# A nanobody against a NinB family recombinase

The nanobody covered a mostly helical surface of a NinB family recombinase from Enterobacterales, where hydrophobic side chains lay among charged residues and loop serines. All structures were generated by modelling, and effects on binding were predicted from those interfaces rather than measured.

Target sequence: MSMNKDGIRLHKSNFYAIGQQIQPMLESGDCYRLIIKPWKDKRSLSQNSLLWMWNSDVASAVNHHSESKLTEEDLHEFLKDMFCPAKPVTVLGETKMVKSTKLLDTEEMTFYLRRIEVWCAERGIKLRIPANSEYHSKGHDHV

Starting nanobody: QVQLQESGGGLVQPGGSLRLSCAASGTTVSSNIMGWYRQAPGKERELVASILSGSFLAYAESVEGRFTISRDNVKNTLYLQMNSLKPEDTAMYYCRDFQSSSWGQGTQVTVSS

This is the structural model for those sequences.
Amino acid sequence: MSMNKDGIRLHKSNFYAIGQQIQPMLESGDCYRLIIKPWKDKRSLSQNSLLWMWNSDVASAVNHHSESKLTEEDLHEFLKDMFCPAKPVTVLGETKMVKSTKLLDTEEMTFYLRRIEVWCAERGIKLRIPANSEYHSKGHDHV
Amino acid sequence: QVQLQESGGGLVQPGGSLRLSCAASGTTVSSNIMGWYRQAPGKERELVASILSGSFLAYAESVEGRFTISRDNVKNTLYLQMNSLKPEDTAMYYCRDFQSSSWGQGTQVTVSS
């Protein structure tokens, strides 16, 4: 069983198959910790991966047209300043407004990604949308 | 060491215009993301306009169509042309070099109604 950082999606349709993969691990008598969380509560992990792919895509597009050497981190900071909503964060009794994509829930992240997509489309910057992404651009309604 | 010096702020009537300048040293304006930010009293600092590389420009929705960011690569200077100024544009305006995360000291723009 391949265990990535995002875990394995558990559904009644694959429960038996997952069980069969776990069974040999238990035959040795070893004990394991099993953590089950709601799938969407993986904190938009597919959205976060897409975000960083898009930071890289924008950096590549900008660098292609110039002598600049912008990193995906540079674009991350820039796009946050443009589109990320500020949220209150309290540290040691002081509250500050912080723009951090780590503070966005799934719907907020979707809105953030959509704003980036529109901004890029207006400027001819092509963004990758992998087939395994949960993000849906224009025309998300499938029959 | 990166140094940024803003100038060109002042008092202006609504509908008026100003041009802000940011003289840079220790960095190259033409090869970096450069931006203008503003901070009104009691508000968070916000990005107003940015010039990435080449001709890629970005503007906050509140200023699009009214403000124009530009640069002079020979003078190593960043500009913000502000037209059709409104009272809500009143703020301290800062120049930023994203690569070094350096800021200038700011220049005050006041649009009096």

Residues are numbered sequentially along each chain, without an antibody numbering scheme. Every mutation was in the binder, and each mutant was compared with the parent sequence, the best design up to that point.

## CDR1, CDR2 and the Val62–Phe78 surface

F56R replaced a CDR2 ring that lay against the target's Val62, His65 and Ile125. The mutant underperformed in silico and could not be placed reliably. Arginine probably suited this largely nonpolar patch poorly, especially with the target's positive Arg123 nearby.

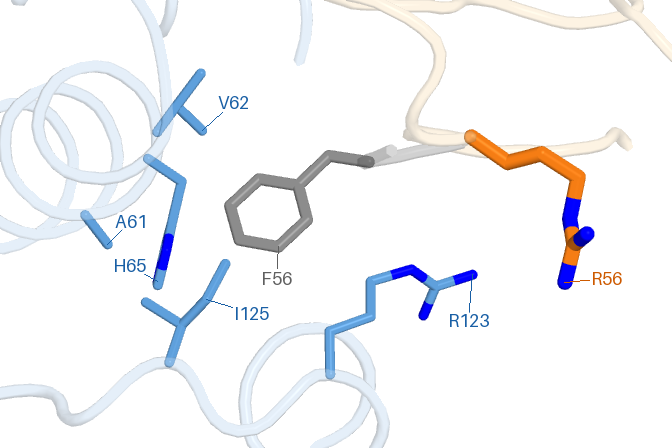
F56R overlaid on the parent's pose near target Val62, His65, Arg123 and Ile125, with the old side chain gray, the new one orange and target residues blue. Dashes in these pictures mark polar contacts in a single prediction; only those that persist from model to model count as bonds in the text.

I33F enlarged a CDR1 residue touching the target's Leu70 and Phe78. It too underperformed, leaving the binding geometry uncertain. The ring may have fitted this space less well than a branched aliphatic chain.

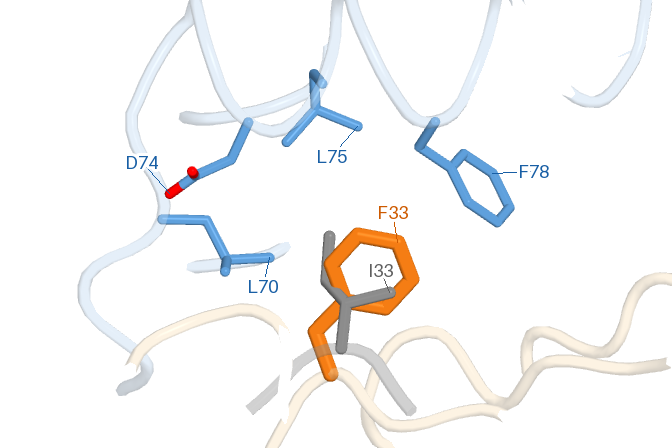
I33F beside target Leu70, Asp74, Leu75 and Phe78.

I33P+L57A changed that same isoleucine along with Leu57, whose backbone hydrogen-bonded to the target's Arg123. The pair underperformed the parent sequence and gave no dependable model. Both mutations removed hydrophobic bulk, but their effects could not be separated.

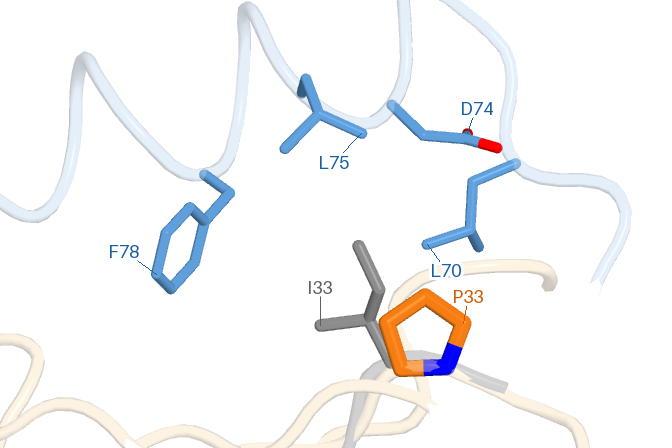
I33P overlaid on the parent's pose near target Leu70, Asp74 and Phe78.

S31V altered a CDR1 serine that only grazed the target's Ser68. This mutant performed about level with the parent sequence and was not kept. Its placement was uncertain, though so marginal a contact plausibly mattered little.

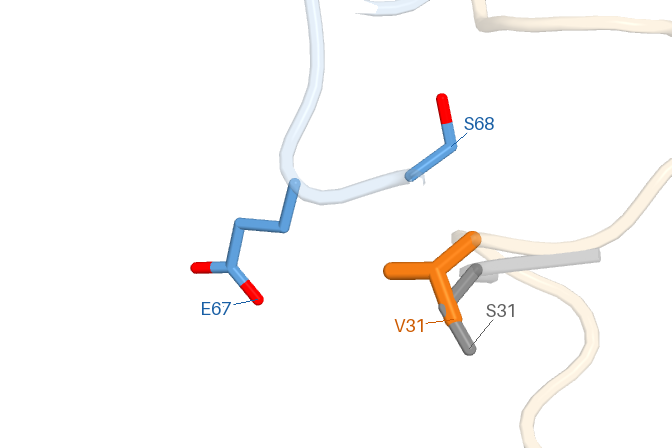
S31V beside target Glu67 and Ser68.

In L52N+F98H, both original residues touched the target's Phe78, and Leu52 also met Val62. The combination underperformed in silico, with no trustworthy complex. Adding polarity around Phe78 was a plausible cause, although neither mutation was tested alone.

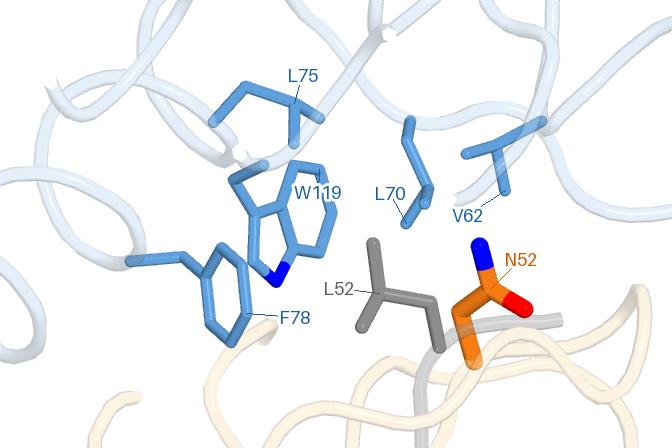
L52N overlaid on the parent's pose among target Val62, Leu75, Phe78 and Trp119.

I33T+Q99T revisited the binder's contact with Leu70 and Phe78 and shortened a CDR3 glutamine that brushed the target's Lys69, Leu70 and Asp74. Again the mutant underperformed, and its orientation was unresolved. Threonine offered less nonpolar surface than isoleucine and less reach than glutamine, and either loss could have mattered.

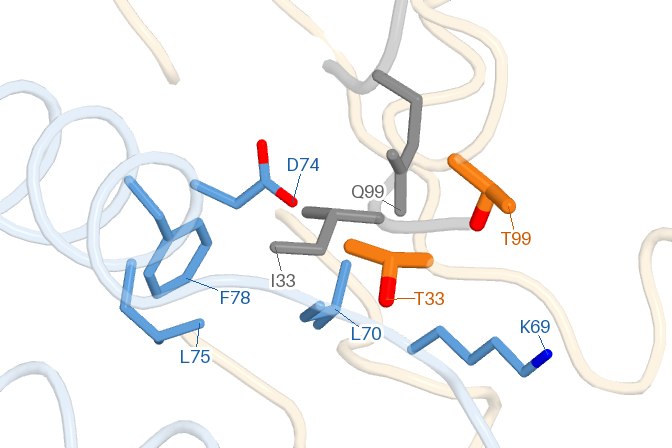
I33T+Q99T near target Lys69, Leu70, Asp74 and Phe78.

## CDR3 and its neighbouring loops

F98I exchanged the CDR3 ring resting on the target's Phe78 for a branched aliphatic chain. It outperformed the parent sequence by a wide margin in silico and became the new parent. Ile98 kept the Phe78 contact, while the binder's Gln99 now settled against Asp74. The smaller hydrophobe may have let CDR3 sit closer to the helix.

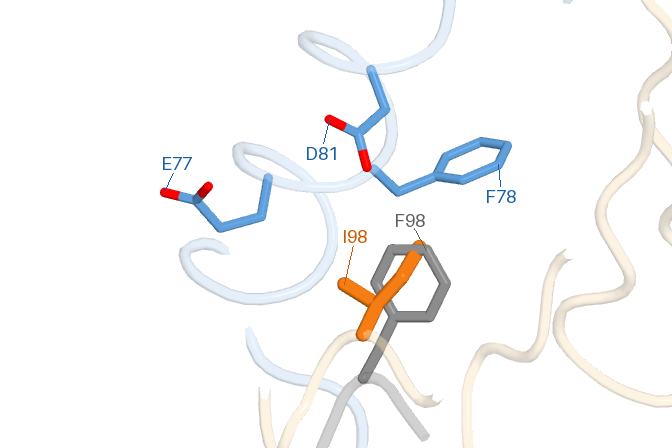
F98I beside target Glu77, Phe78 and Asp81.

S31T+F56P altered a serine at the fringe of the target's Leu70 and the ring covering Val62 and Ile125. This mutant underperformed severely, and no reliable complex emerged. Losing the ring and constraining the CDR2 backbone seemed the likelier cause, but the pairing left that unproven.

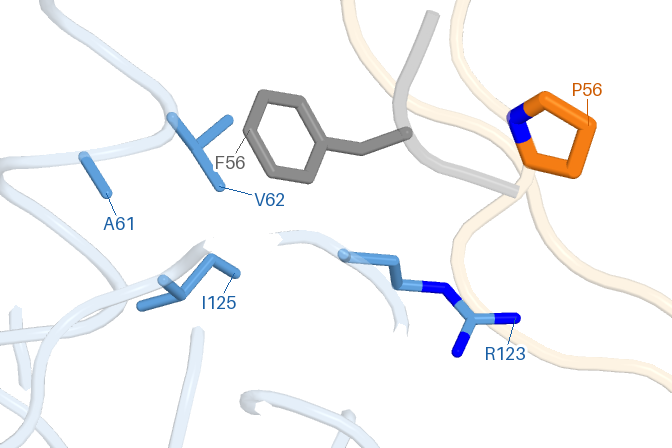
F56P overlaid on the parent's pose near target Val62, Arg123 and Ile125.

S50M+Q99H changed Ser50, which touched the target's Phe78, and Gln99, which leaned on Asp74. Together they underperformed. Met50 still met Phe78 and His99 hydrogen-bonded to Asp74, but the binder's Ser53 lost its hydrogen bond to Ser66. The bulkier methionine might have shifted CDR2, though histidine could also have been responsible.

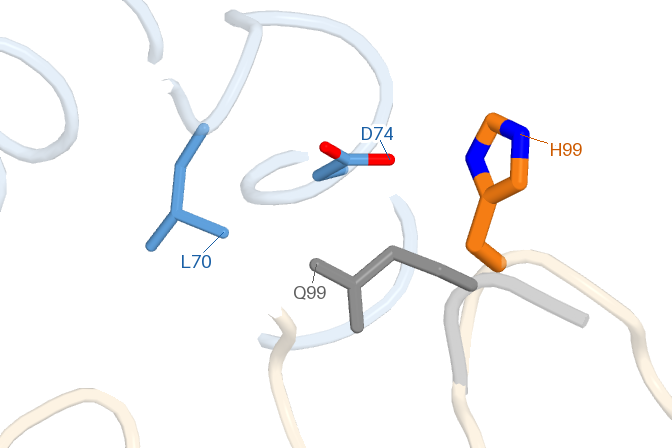
Q99H beside target Leu70 and Asp74.

Q99L removed the amide lying against the target's Asp74. The mutant fell far short of the parent sequence in silico and could not be positioned with confidence. Leucine cannot hydrogen-bond through its side chain, so it probably made a poor neighbour for the carboxylate.

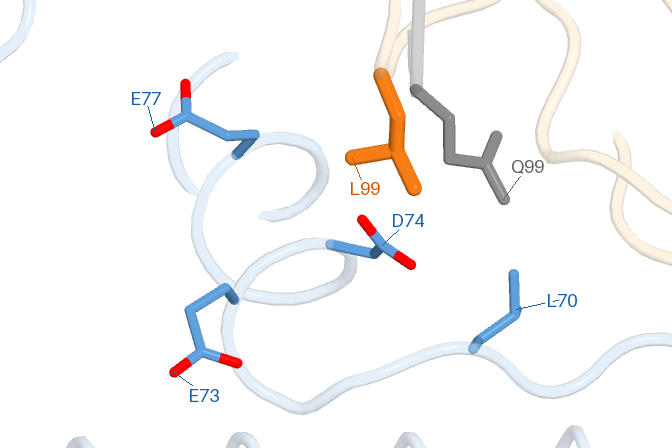
Q99L overlaid on the parent's pose near target Glu73, Asp74 and Glu77.

I98K put a positive charge where isoleucine touched the target's Phe78. It underperformed. Lys98 contacted Glu77 and formed a salt bridge with Asp81, but left Phe78. The binder's Arg96 lost its own salt bridge to Asp81, and Gln99 lost its contact with Asp74. The new ion pair apparently just displaced an existing one, at the cost of hydrophobic contact.

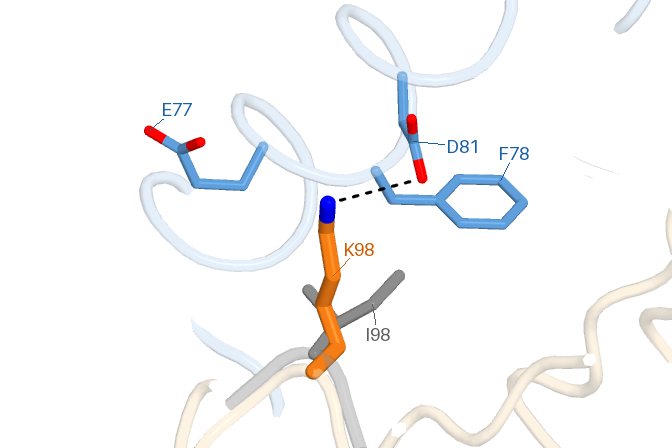
I98K beside target Glu77, Phe78 and Asp81.

## CDR2 from Ser66 to Arg123

L57A, now alone, trimmed the residue whose backbone bonded to the target's Arg123. The result underperformed the parent sequence. That hydrogen bond survived, but the binder's Ala58 lost contact with Phe78, suggesting that the larger side chain had helped position its neighbour.

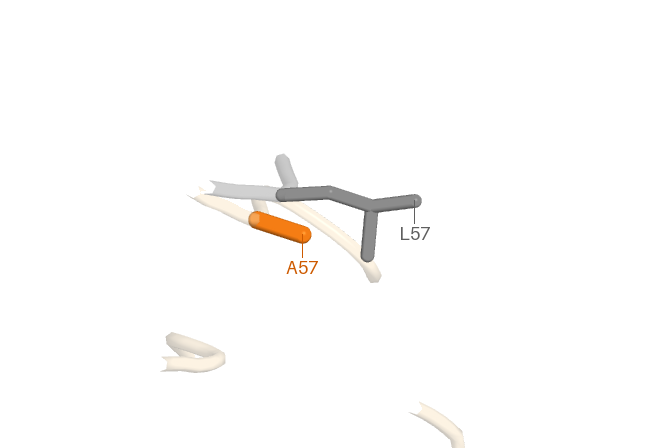
L57A, with no target residue close enough to be drawn.

L52Y placed a phenol where leucine met the target's Val62 and Phe78. It underperformed heavily in silico, without a credible binding arrangement. Tyrosine was probably too large or too polar for the space.

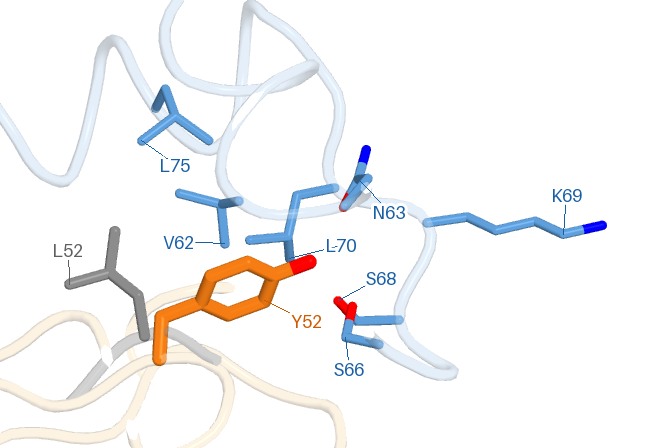
L52Y overlaid on the parent's pose near target Val62, Ser66, Leu70 and Leu75.

S53P+L57A combined the same trimming at the Arg123 contact with replacement of the serine hydrogen-bonded to the target's Ser66. This pair outperformed the parent sequence and replaced it. Pro53 nestled against Val62, Ser68 and Leu70, the Ala57 backbone bonded to Trp119 as well as Arg123, and Leu52 reached Leu75, although Ala58 and Ile98 lost contact with Phe78. Since L57A alone had underperformed on the same parent, proline likely supplied the gain, perhaps by adding nonpolar contact and stiffening the loop.

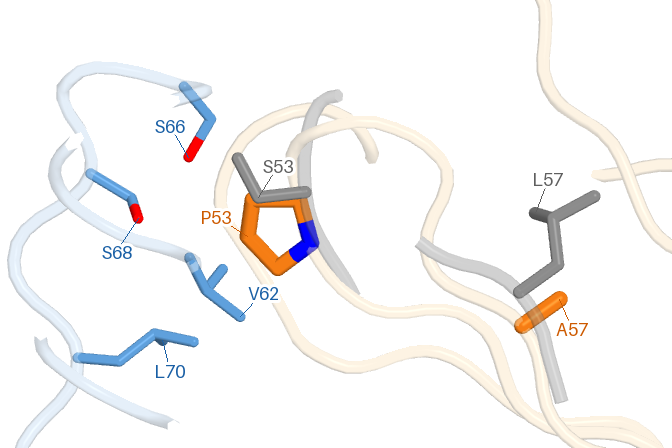
S53P+L57A near target Val62, Ser66, Ser68 and Leu70.

L52V shortened the leucine that now touched the target's Val62, Leu75 and Phe78. The mutant underperformed by a large margin. Val52 retained Val62 and Phe78 but missed Leu75. With the tyrosine result, this suggested a site closely matched to leucine's size and shape.

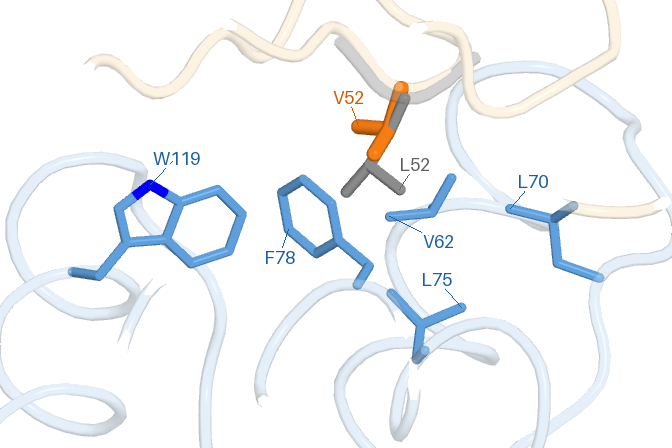
L52V among target Val62, Leu75, Phe78 and Trp119.

A57I restored bulk to the residue whose backbone bonded to the target's Trp119 and Arg123. It outperformed the parent sequence in silico and was kept. Those bonds persisted, and Ala58 and Ile98 regained Phe78, while Leu52 lost Leu75, so that contact was evidently not essential. Isoleucine favors an extended backbone and may have braced this stretch of CDR2.

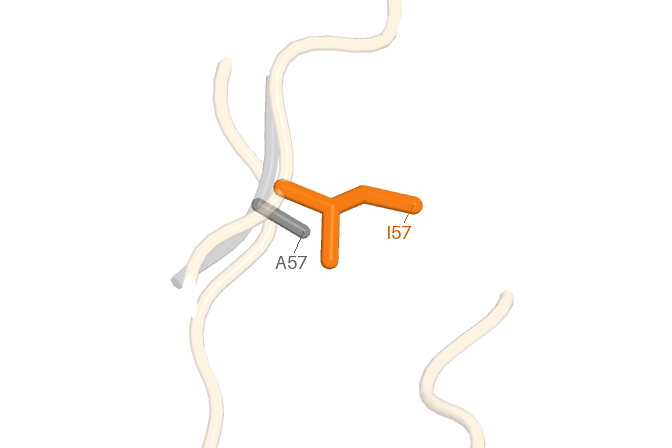
A57I, with no target residue near enough to be shown.

## The whole interface

The best design carried S53P+L57I+F98I relative to the starting nanobody. It far outperformed that sequence in silico, and its interface was predicted with confidence.

Final nanobody: QVQLQESGGGLVQPGGSLRLSCAASGTTVSSNIMGWYRQAPGKERELVASILPGSFIAYAESVEGRFTISRDNVKNTLYLQMNSLKPEDTAMYYCRDIQSSSWGQGTQVTVSS

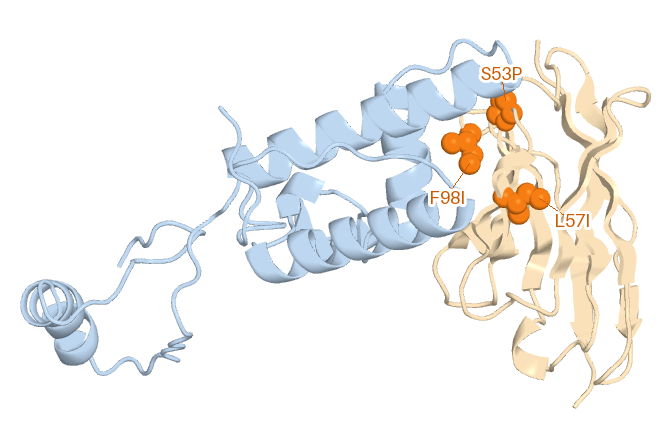
The final complex, with the target pale blue, the binder pale orange and side chains that differ from the start as orange spheres.

The predictions favored a close-fitting, largely hydrophobic surround for the target's Phe78, supplied by the binder's Ile33, Leu47, Ser50, Leu52, Ala58 and Ile98. Medium aliphatic side chains did best at positions 33, 52 and 98. Proline at 53 suited the Val62–Leu70 region, and Phe56 covered the patch around His65, Trp119 and Ile125. Position 57 bonded through its backbone, yet did better with leucine or isoleucine than with alanine.

At the acidic edge, the models favored polar partners: Gln99 hydrogen-bonded to the target's Asp74, and framework Tyr37, never varied, to Asp81. They argued against aromatic rings at binder positions 33, 52 and 98, shortening Leu52, positive charge at 56 or 98, and a purely hydrophobic side chain facing Asp74.